A surface that mixes hydrocarbon with positive charge poses a double problem for a binder, which must cover the nonpolar groups without stranding the charged ones away from water or a partner. The site considered here, on a dual specificity protein phosphatase from Percomorphaceae, is such a surface, with leucine, isoleucine and valine lying among arginine and lysine. The binder is a 75-residue miniprotein that meets it mainly through β-strands. All structures are predicted, and every verdict on binding is computed from their interfaces rather than measured.

Target sequence: SVLFFRHSAESRADLITRQITHVLSAAHSKRRGPPEIYEVMKITYMGIEAHDSCDFDISVHFCAAADFIHRALSSGGKVLVHCHVGVSRSATLVLAYLMLKQNLTLVEAICAVKDKRGIIPNRGFLRQLIKLNGQLFGMLH

Starting binder: MKFRVLEFEDGTTLRAPESDDFSPEFIERVKDFLENGELDWEEVDSDQWIALLENGLVIGQRLPDGTYEFTLFRL

A model of the two together, with the target as the first chain:
């Protein structure tokens, strides 16, 4: 199983070549919906409407995103996690998955993904991940 | 993993993985930021901090001997 994330939508050729079975979009749009190619390719899709803003509370999506990624990888699938522009939202959801399902601290999760380039949460998302770290591994005051 | 390491006078270190391919000039600039208190730290716990940079981040760790280990990563 391989976890991927991208700062832009994956091309059809890349989806086929990498045998992607699941897509988690952090930039879901109700106006556009998921690309029709996902249904044709039988790709399981989850859409999250998240904004790349320090004020956006992405933490409300941590558990659902982590469950989706975990179920996909546990079934032997390959997961693409992406947002249309930038990397902050997809990076944040992947880090939350590692913390929630792989029991990594925030620092450990960052170290685990540093070689995959494009893992850059914005400062507000970083603060939300720090809060999660405290909830999982310590006490917050 | 292999690190390029810079040492401060008090035994504190700044390290960066050699695989991240930061220029020596950039690593020295980060060292200067550390010495001048110019990084925007977010506290993770009493012993760890994270600061975001344009092209990476710095993790700060307080060590038992009272010195610090800073690790610069490219993201």
């Amino acid at each position: 199983s391989v976890l991927f994330f991208r700062h832009s939508a994956e091309s059809r050729a890349d989806l086929i070549t990498r045998q992607i079975t699941h897509v988690l979009s952090a930039a879901h749009s109700k106006r556009r919906g998921p690309p029709e190619i996902y249904e044709v390719m039988k790709i399981t899709y989850m859409g999250i409407e998240a904004h790349d803003s320090c004020d956006f509370d992405i933490s409300v999506h941590f558990c659902a995103a982590a469950d989706f990624i975990h179920r996909a990888l546990s079934s032997g699938g390959k997961v693409l996690v992406h947002c249309h522009v930038g990397v902050s939202r997809s990076a944040t959801l992947v880090l939350a998955y590692l913390m929630l399902k792989q029991n990594l601290t925030l620092v450990e999760a960052i170290c685990a993904v540093k070689d995959k380039r494009g893992i850059i949460p914005n400062r507000g998302f970083l603060r939300q991940l720090i809060k999660l770290n405290g909830q999982l591994f310590g006490m917050l005051h | 993993m292999k690190f390029r390491v810079l040492e401060f006078e008090d035994g504190t270190t700044l390290r960066a993985p050699e695989s991240d391919d930061f220029s020596p000039e950039f690593i020295e600039r980060v060292k200067d930021f550390l010495e001048n208190g110019e990084l925007d730290w977010e506290e993770v716990d009493s012993d760890q901090w994270i600061a975001l940079l344009e092209n990476g981040l710095v993790i700060g760790q307080r060590l038992p001997d009272g010195t610090y280990e800073f690790t610069l990563f490219r993201l």

Each candidate is made from, and compared with, the current lead, meaning the best design so far. Below, residues numbered above 100 belong to the target and all others to the binder.

## Candidate 1: L57K

L57, on the binder's fifth strand, rests against target I110. Replacing it with lysine is computed to be strongly unfavorable. No reliable binding pose emerges, plausibly because a charged amine is costly to bury beside an isoleucine.

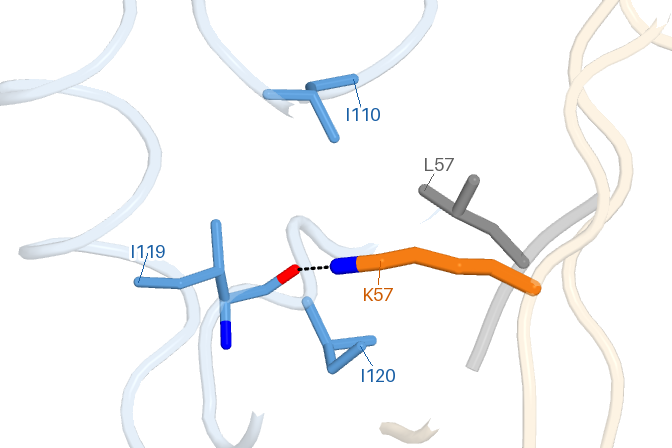
L57K near target I110, I119 and I120, with the old side chain in gray, the new one in orange and target residues in blue. These views use one predicted model apiece and draw its polar contacts as dashes; some don't hold up in repeat predictions, and the text doesn't count them.

## Candidate 2: L75R

The binder's terminal leucine, which touches target K114, I119 and I120, becomes arginine. The substitution is computed to be favorable, and this candidate becomes the current lead. R75 keeps only the I120 contact, and binder D40 loses its salt bridge to target R123. These losses do not explain the gain, although arginine may suit a chain end by offering both a nonpolar stem and a readily hydrated tip.

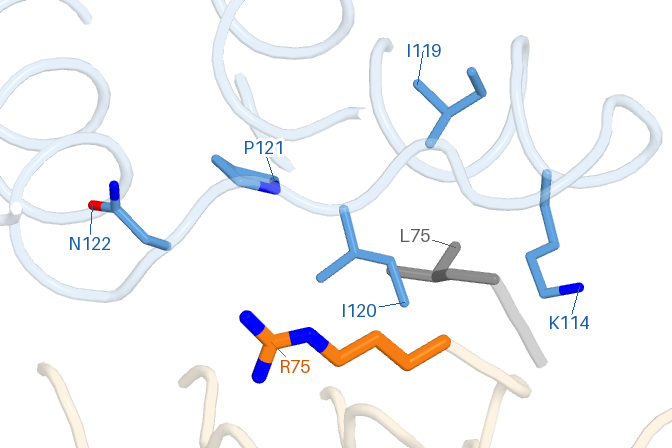
L75R with target K114 and I119 through N122.

## Candidate 3: Q48E

On the fourth strand, Q48 lies against target V107. Glutamate in its place is computed to be highly unfavorable. E48 leaves V107 and only grazes target N133. Since the two side chains are almost the same shape, the likely cause is the new charge, which is poorly suited to a valine neighbor.

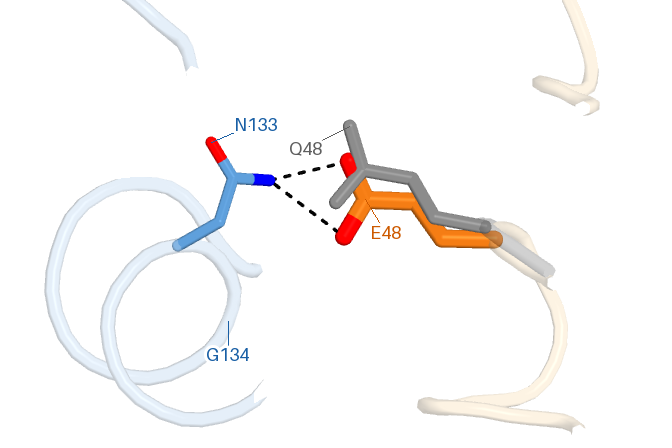
Q48E near target N133 and G134, with the old binder superimposed on the new pose.

## Candidate 4: E42K

E42, on the third strand, forms salt bridges with target R123 and R127 and also lies along R127. Reversing its charge with lysine is computed to be strongly unfavorable. The binder can no longer be placed with confidence, probably because attraction to two arginines has turned into repulsion.

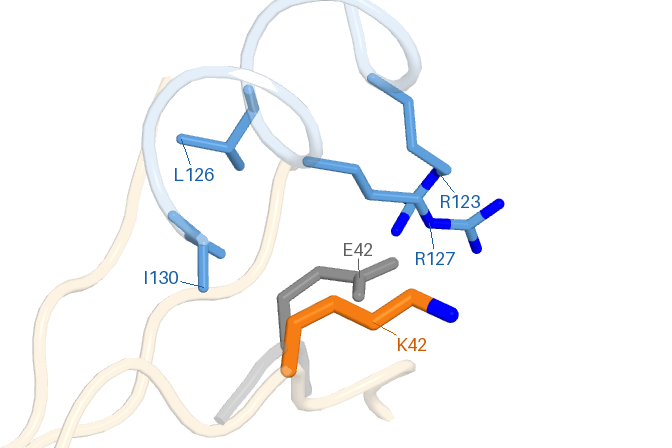
E42K overlaid on the earlier pose, with target R123, L126, R127 and I130.

## Candidate 5: F73D

Aspartate replaces F73, whose ring extends from the sixth strand to target C111 and K114. The change is computed to be unfavorable by a wide margin, and no dependable complex is predicted. A short carboxylate presumably cannot replace the ring's broad nonpolar surface, even with a lysine nearby.

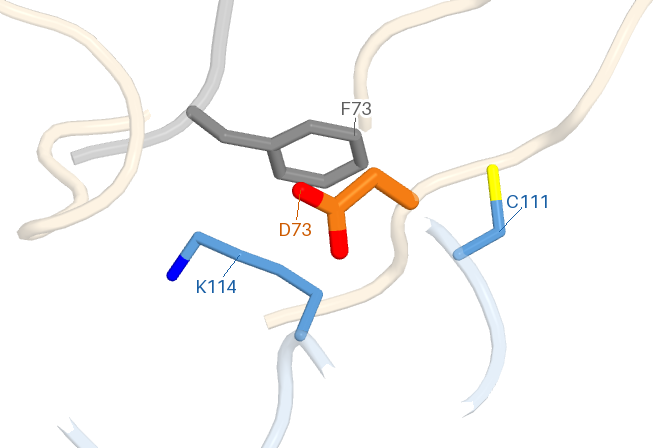
F73D overlaid on the earlier pose, beside target C111 and K114.

## Candidate 6: V44F

V44 sits on the third strand in contact with target I130. Enlarging it to phenylalanine is computed to be very unfavorable, and the pose becomes uncertain. Both residues are hydrophobic, so the ring may simply be too large, or the strand may benefit from valine's β-branching.

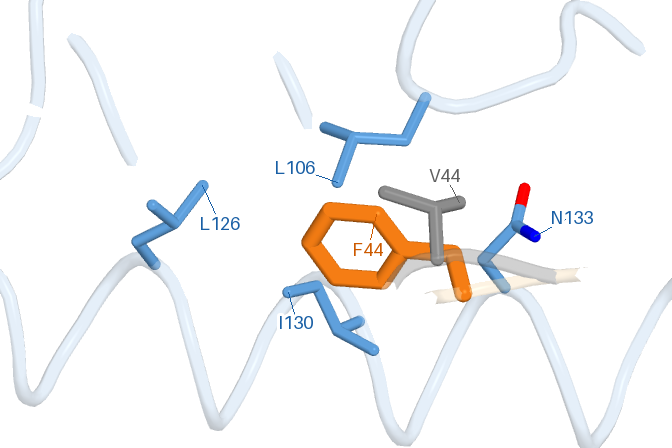
V44F overlaid on the earlier pose, among target L106, L126, I130 and N133.

## Candidate 7: E42F

Phenylalanine takes the place of the glutamate that bridges target R123 and R127. This candidate is computed to be strongly unfavorable and has no well-defined pose. Aromatic rings can stack against arginine, but here that appears to be no substitute for two salt bridges.

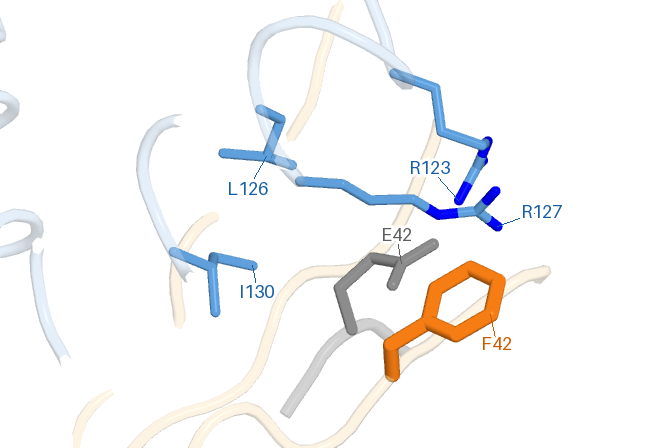
E42F set on the earlier pose, with target R123, L126, R127 and I130.

## Candidate 8: F73V

F73, in contact with target C111 and K114, is reduced to valine. The result is computed to be highly unfavorable. The binder shifts, bringing V73 and F3 onto target V107, and M1 onto target E108 and C111. Meanwhile Q48 loses V107, and I50 loses L106 and L126. This suggests that the ring's size helps keep the whole sheet aligned on the target.

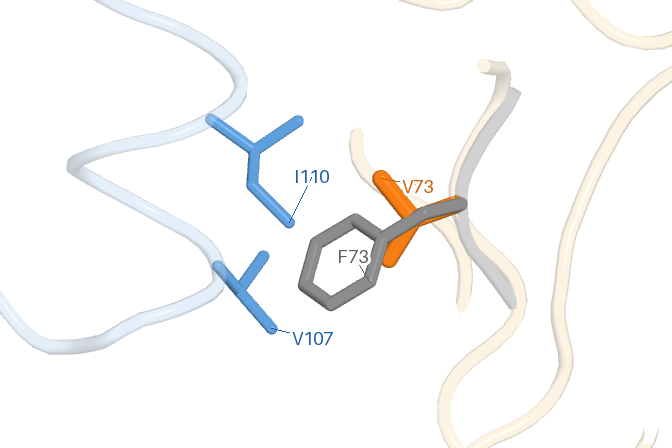
F73V near target V107 and I110, with the old binder superimposed on the new pose.

## Candidate 9: D20N

The loop residue D20 pairs with target K114 in the starting design but has no consistent partner in the current lead. Its conversion to asparagine is computed to be neutral and is not retained. N20 likewise makes no stable contact, so the charge here seems to matter little.

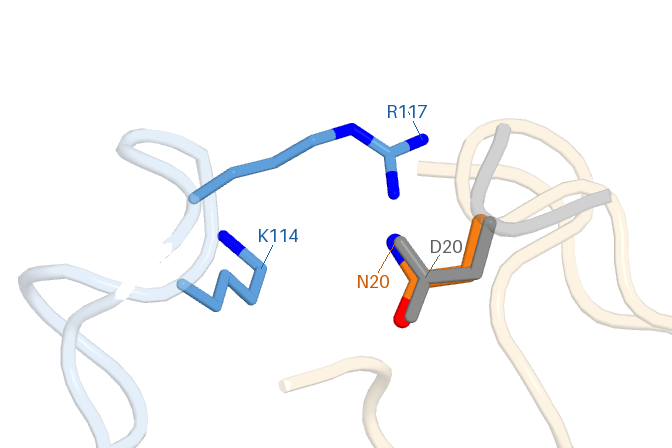
D20N with target K114 and R117.

## Candidate 10: F73E

Glutamate is substituted for the F73 ring that covers target C111 and K114. It is computed to be strongly unfavorable, leaving no trustworthy pose. Its longer reach relative to aspartate brings no rescue, consistent with a need for nonpolar bulk at this position.

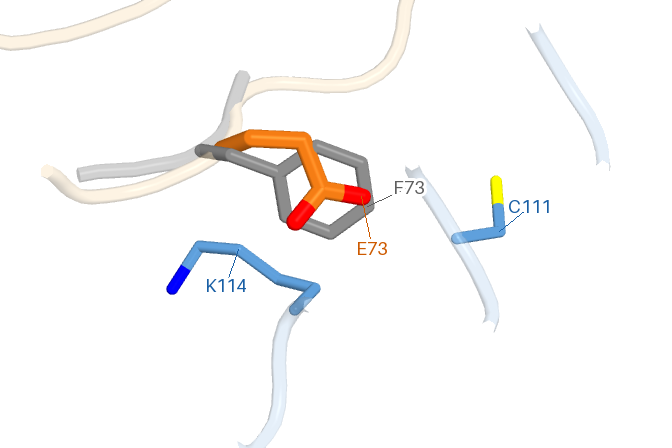
F73E overlaid on the earlier pose, beside target C111 and K114.

## Candidate 11: D47T

D47, a loop residue with no lasting target contact, becomes threonine. The effect is computed to be neutral, and the current lead stands. T47 also lacks a partner. Elsewhere E42 gains contact with target L126 while binder R29 approaches the like-charged target R123, changes that may offset each other.

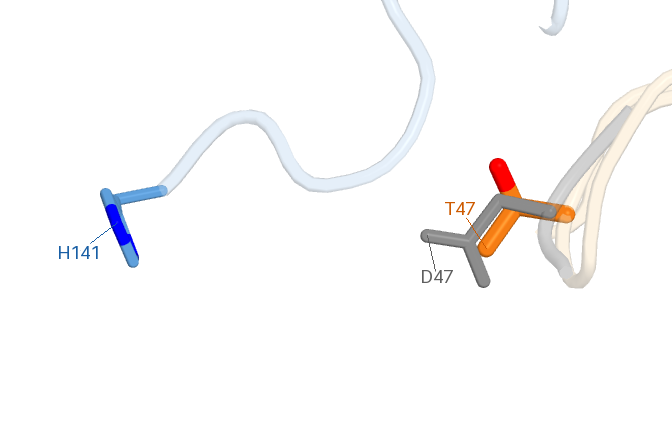
D47T with target H141.

## Candidate 12: L57K

Lysine replaces L57 in the lead carrying L75R, where the leucine touches target I120. The substitution is computed to be very unfavorable, again without a reliable pose. The leucine meets an isoleucine in both backgrounds, which supports the idea that its surroundings are too nonpolar for a charge.

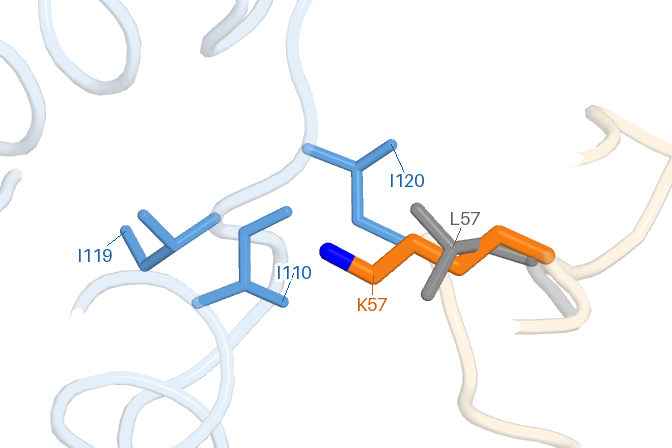
L57K overlaid on the earlier pose, with target I110, I119 and I120.

## Candidate 13: E42I

E42, the partner of target R123 and R127, is exchanged for isoleucine. This is computed to be strongly unfavorable. I42 rests against R123, and binder D40 regains its salt bridge to that arginine, but apparently neither makes up for a carboxylate that engages both arginines at once.

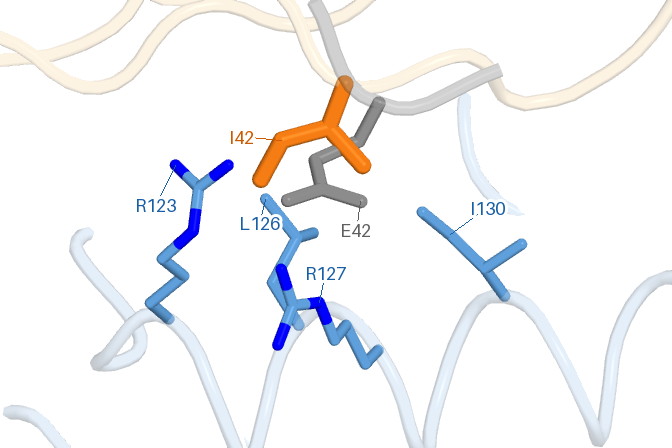
E42I among target R123, L126, R127 and I130.

## Candidate 14: L57R

Arginine is introduced at L57, next to target I120. The candidate is computed to be highly unfavorable, and its placement on the target is unresolved. As with lysine, the probable cost is a long, charged side chain where leucine provides compact hydrophobic contact.

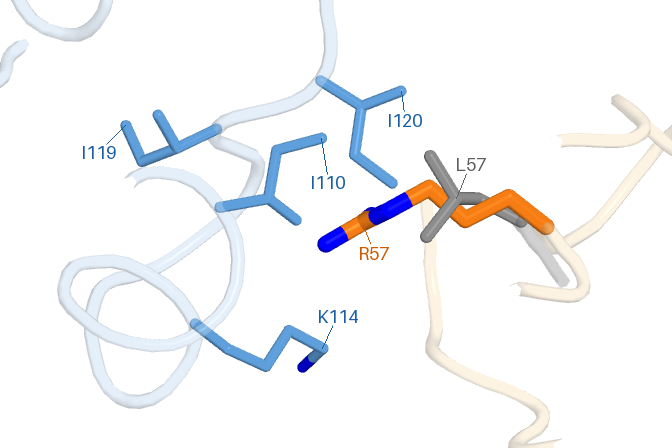
L57R overlaid on the earlier pose, with target I110, K114, I119 and I120.

## Candidate 15: E42P

Proline replaces E42, the strand residue paired with target R123 and R127. The change is computed to be unfavorable to a large degree, and no convincing pose results. Besides removing the charge, proline lacks a backbone amide hydrogen and may distort the strand.

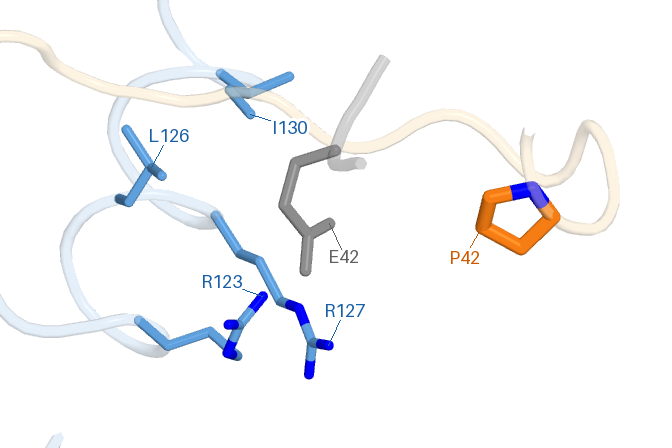
E42P set on the earlier pose, with target R123, L126, R127 and I130.

## Candidate 16: D45N

D45 lies on the third strand without a stable target contact. Asparagine here is computed to be favorable, making D45N+L75R the current lead. N45 lightly brushes target N133 and H141, and E42 gains contact with target L126. That contact also appears with the neutral D47T, so it is unlikely to explain the gain alone. An uncharged amide may be easier to accommodate at the edge of the interface.

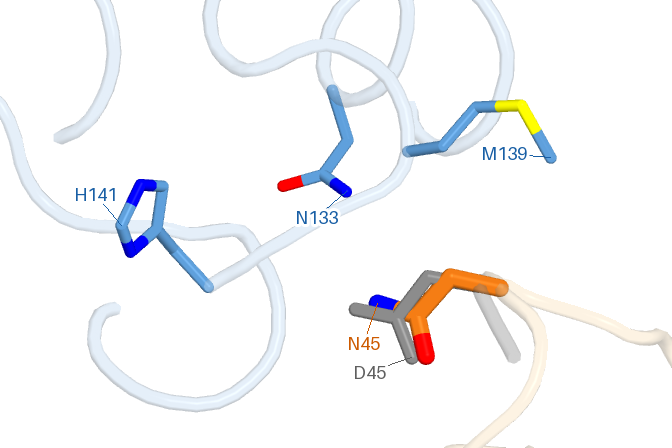
D45N with target N133, M139 and H141.

## Candidate 17: D20T

Threonine replaces D20, which still has no regular partner on the target. The substitution is computed to be neutral and is not carried forward. T20 makes no steady contact either. F73 and R75 pick up target K116 and R117, respectively, while M1 loses target K114, an exchange that seems to have little net effect.

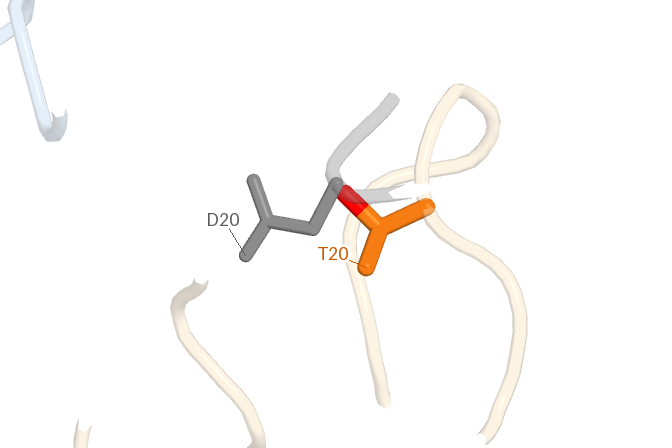
D20T with the old binder superimposed on the new pose and no target residue near enough to draw.

## Candidate 18: M1W

The binder's first residue, M1, leans on target K114. Changing it to tryptophan is computed to be unfavorable. W1 hydrogen-bonds to the backbone of target C111, and both W1 and F73 touch target K116. These added contacts do not account for the decline, though the rigid indole may fit less easily than a flexible methionine.

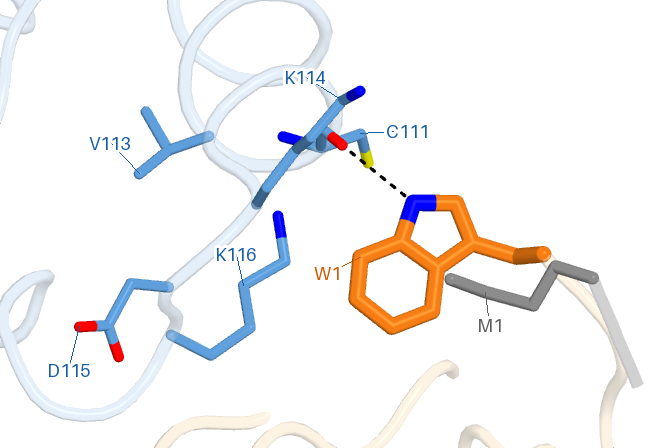
M1W with target C111 and V113 through K116.

## Candidate 19: E42K

In the D45N+L75R lead, E42 bridges target R123 and R127 and also touches L126. Lysine at this position is computed to be strongly unfavorable. K42 lies against target I130 with neither salt bridge, and M1 loses target K114. Repulsion from the arginines probably turns the lysine aside.

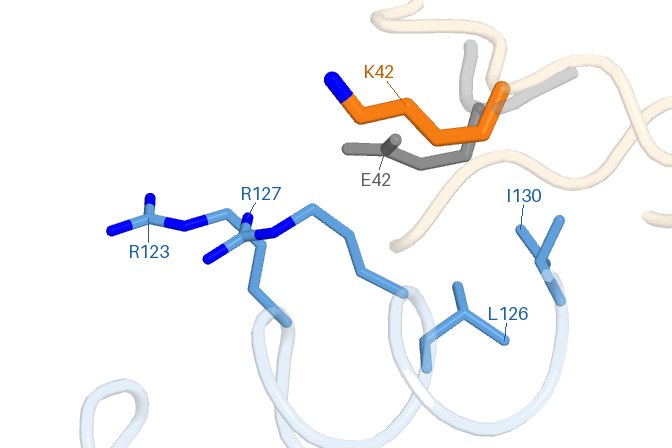
E42K among target R123, L126, R127 and I130.

## The resulting design and the target's preferences

The best design is D45N+L75R. It is computed to be far more favorable than the starting binder, and its interface is predicted with confidence.

Final sequence: MKFRVLEFEDGTTLRAPESDDFSPEFIERVKDFLENGELDWEEVNSDQWIALLENGLVIGQRLPDGTYEFTLFRR

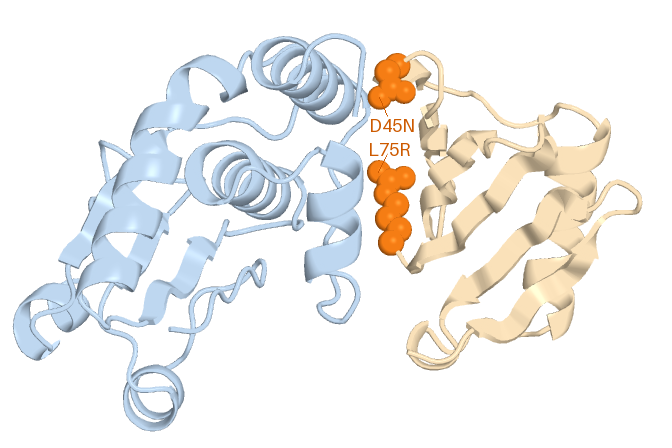
The whole final complex, with the target in pale blue, the binder in pale orange and the D45N+L75R side chains as orange spheres.

The predictions favor a largely hydrophobic sheet with one well-placed acid. That acid is binder E42, paired with target R123 and R127, and basic, aromatic, aliphatic and proline replacements all fare much worse. The nonpolar positions appear sensitive to size, with a large ring preferred at 73, against target I110, C111 and K114, and a compact valine at 44, against target I130. Leucine is preferred to a positive charge at 57, although it is not among the final design's steady contacts, and neutral glutamine to glutamate at 48, beside target V107. Binder I50, L52 and I59 complete the modelled hydrophobic face over target L106, V107, I110 and L126, but no candidate tests them.

At the periphery, the predictions favor asparagine at 45, arginine at 75 and methionine over tryptophan at 1, and they tolerate the small polar substitutions tried at 20 and 47. They argue against placing charge on the nonpolar contacts, shrinking F73, enlarging V44 or leaving the target's arginine pair without its carboxylate.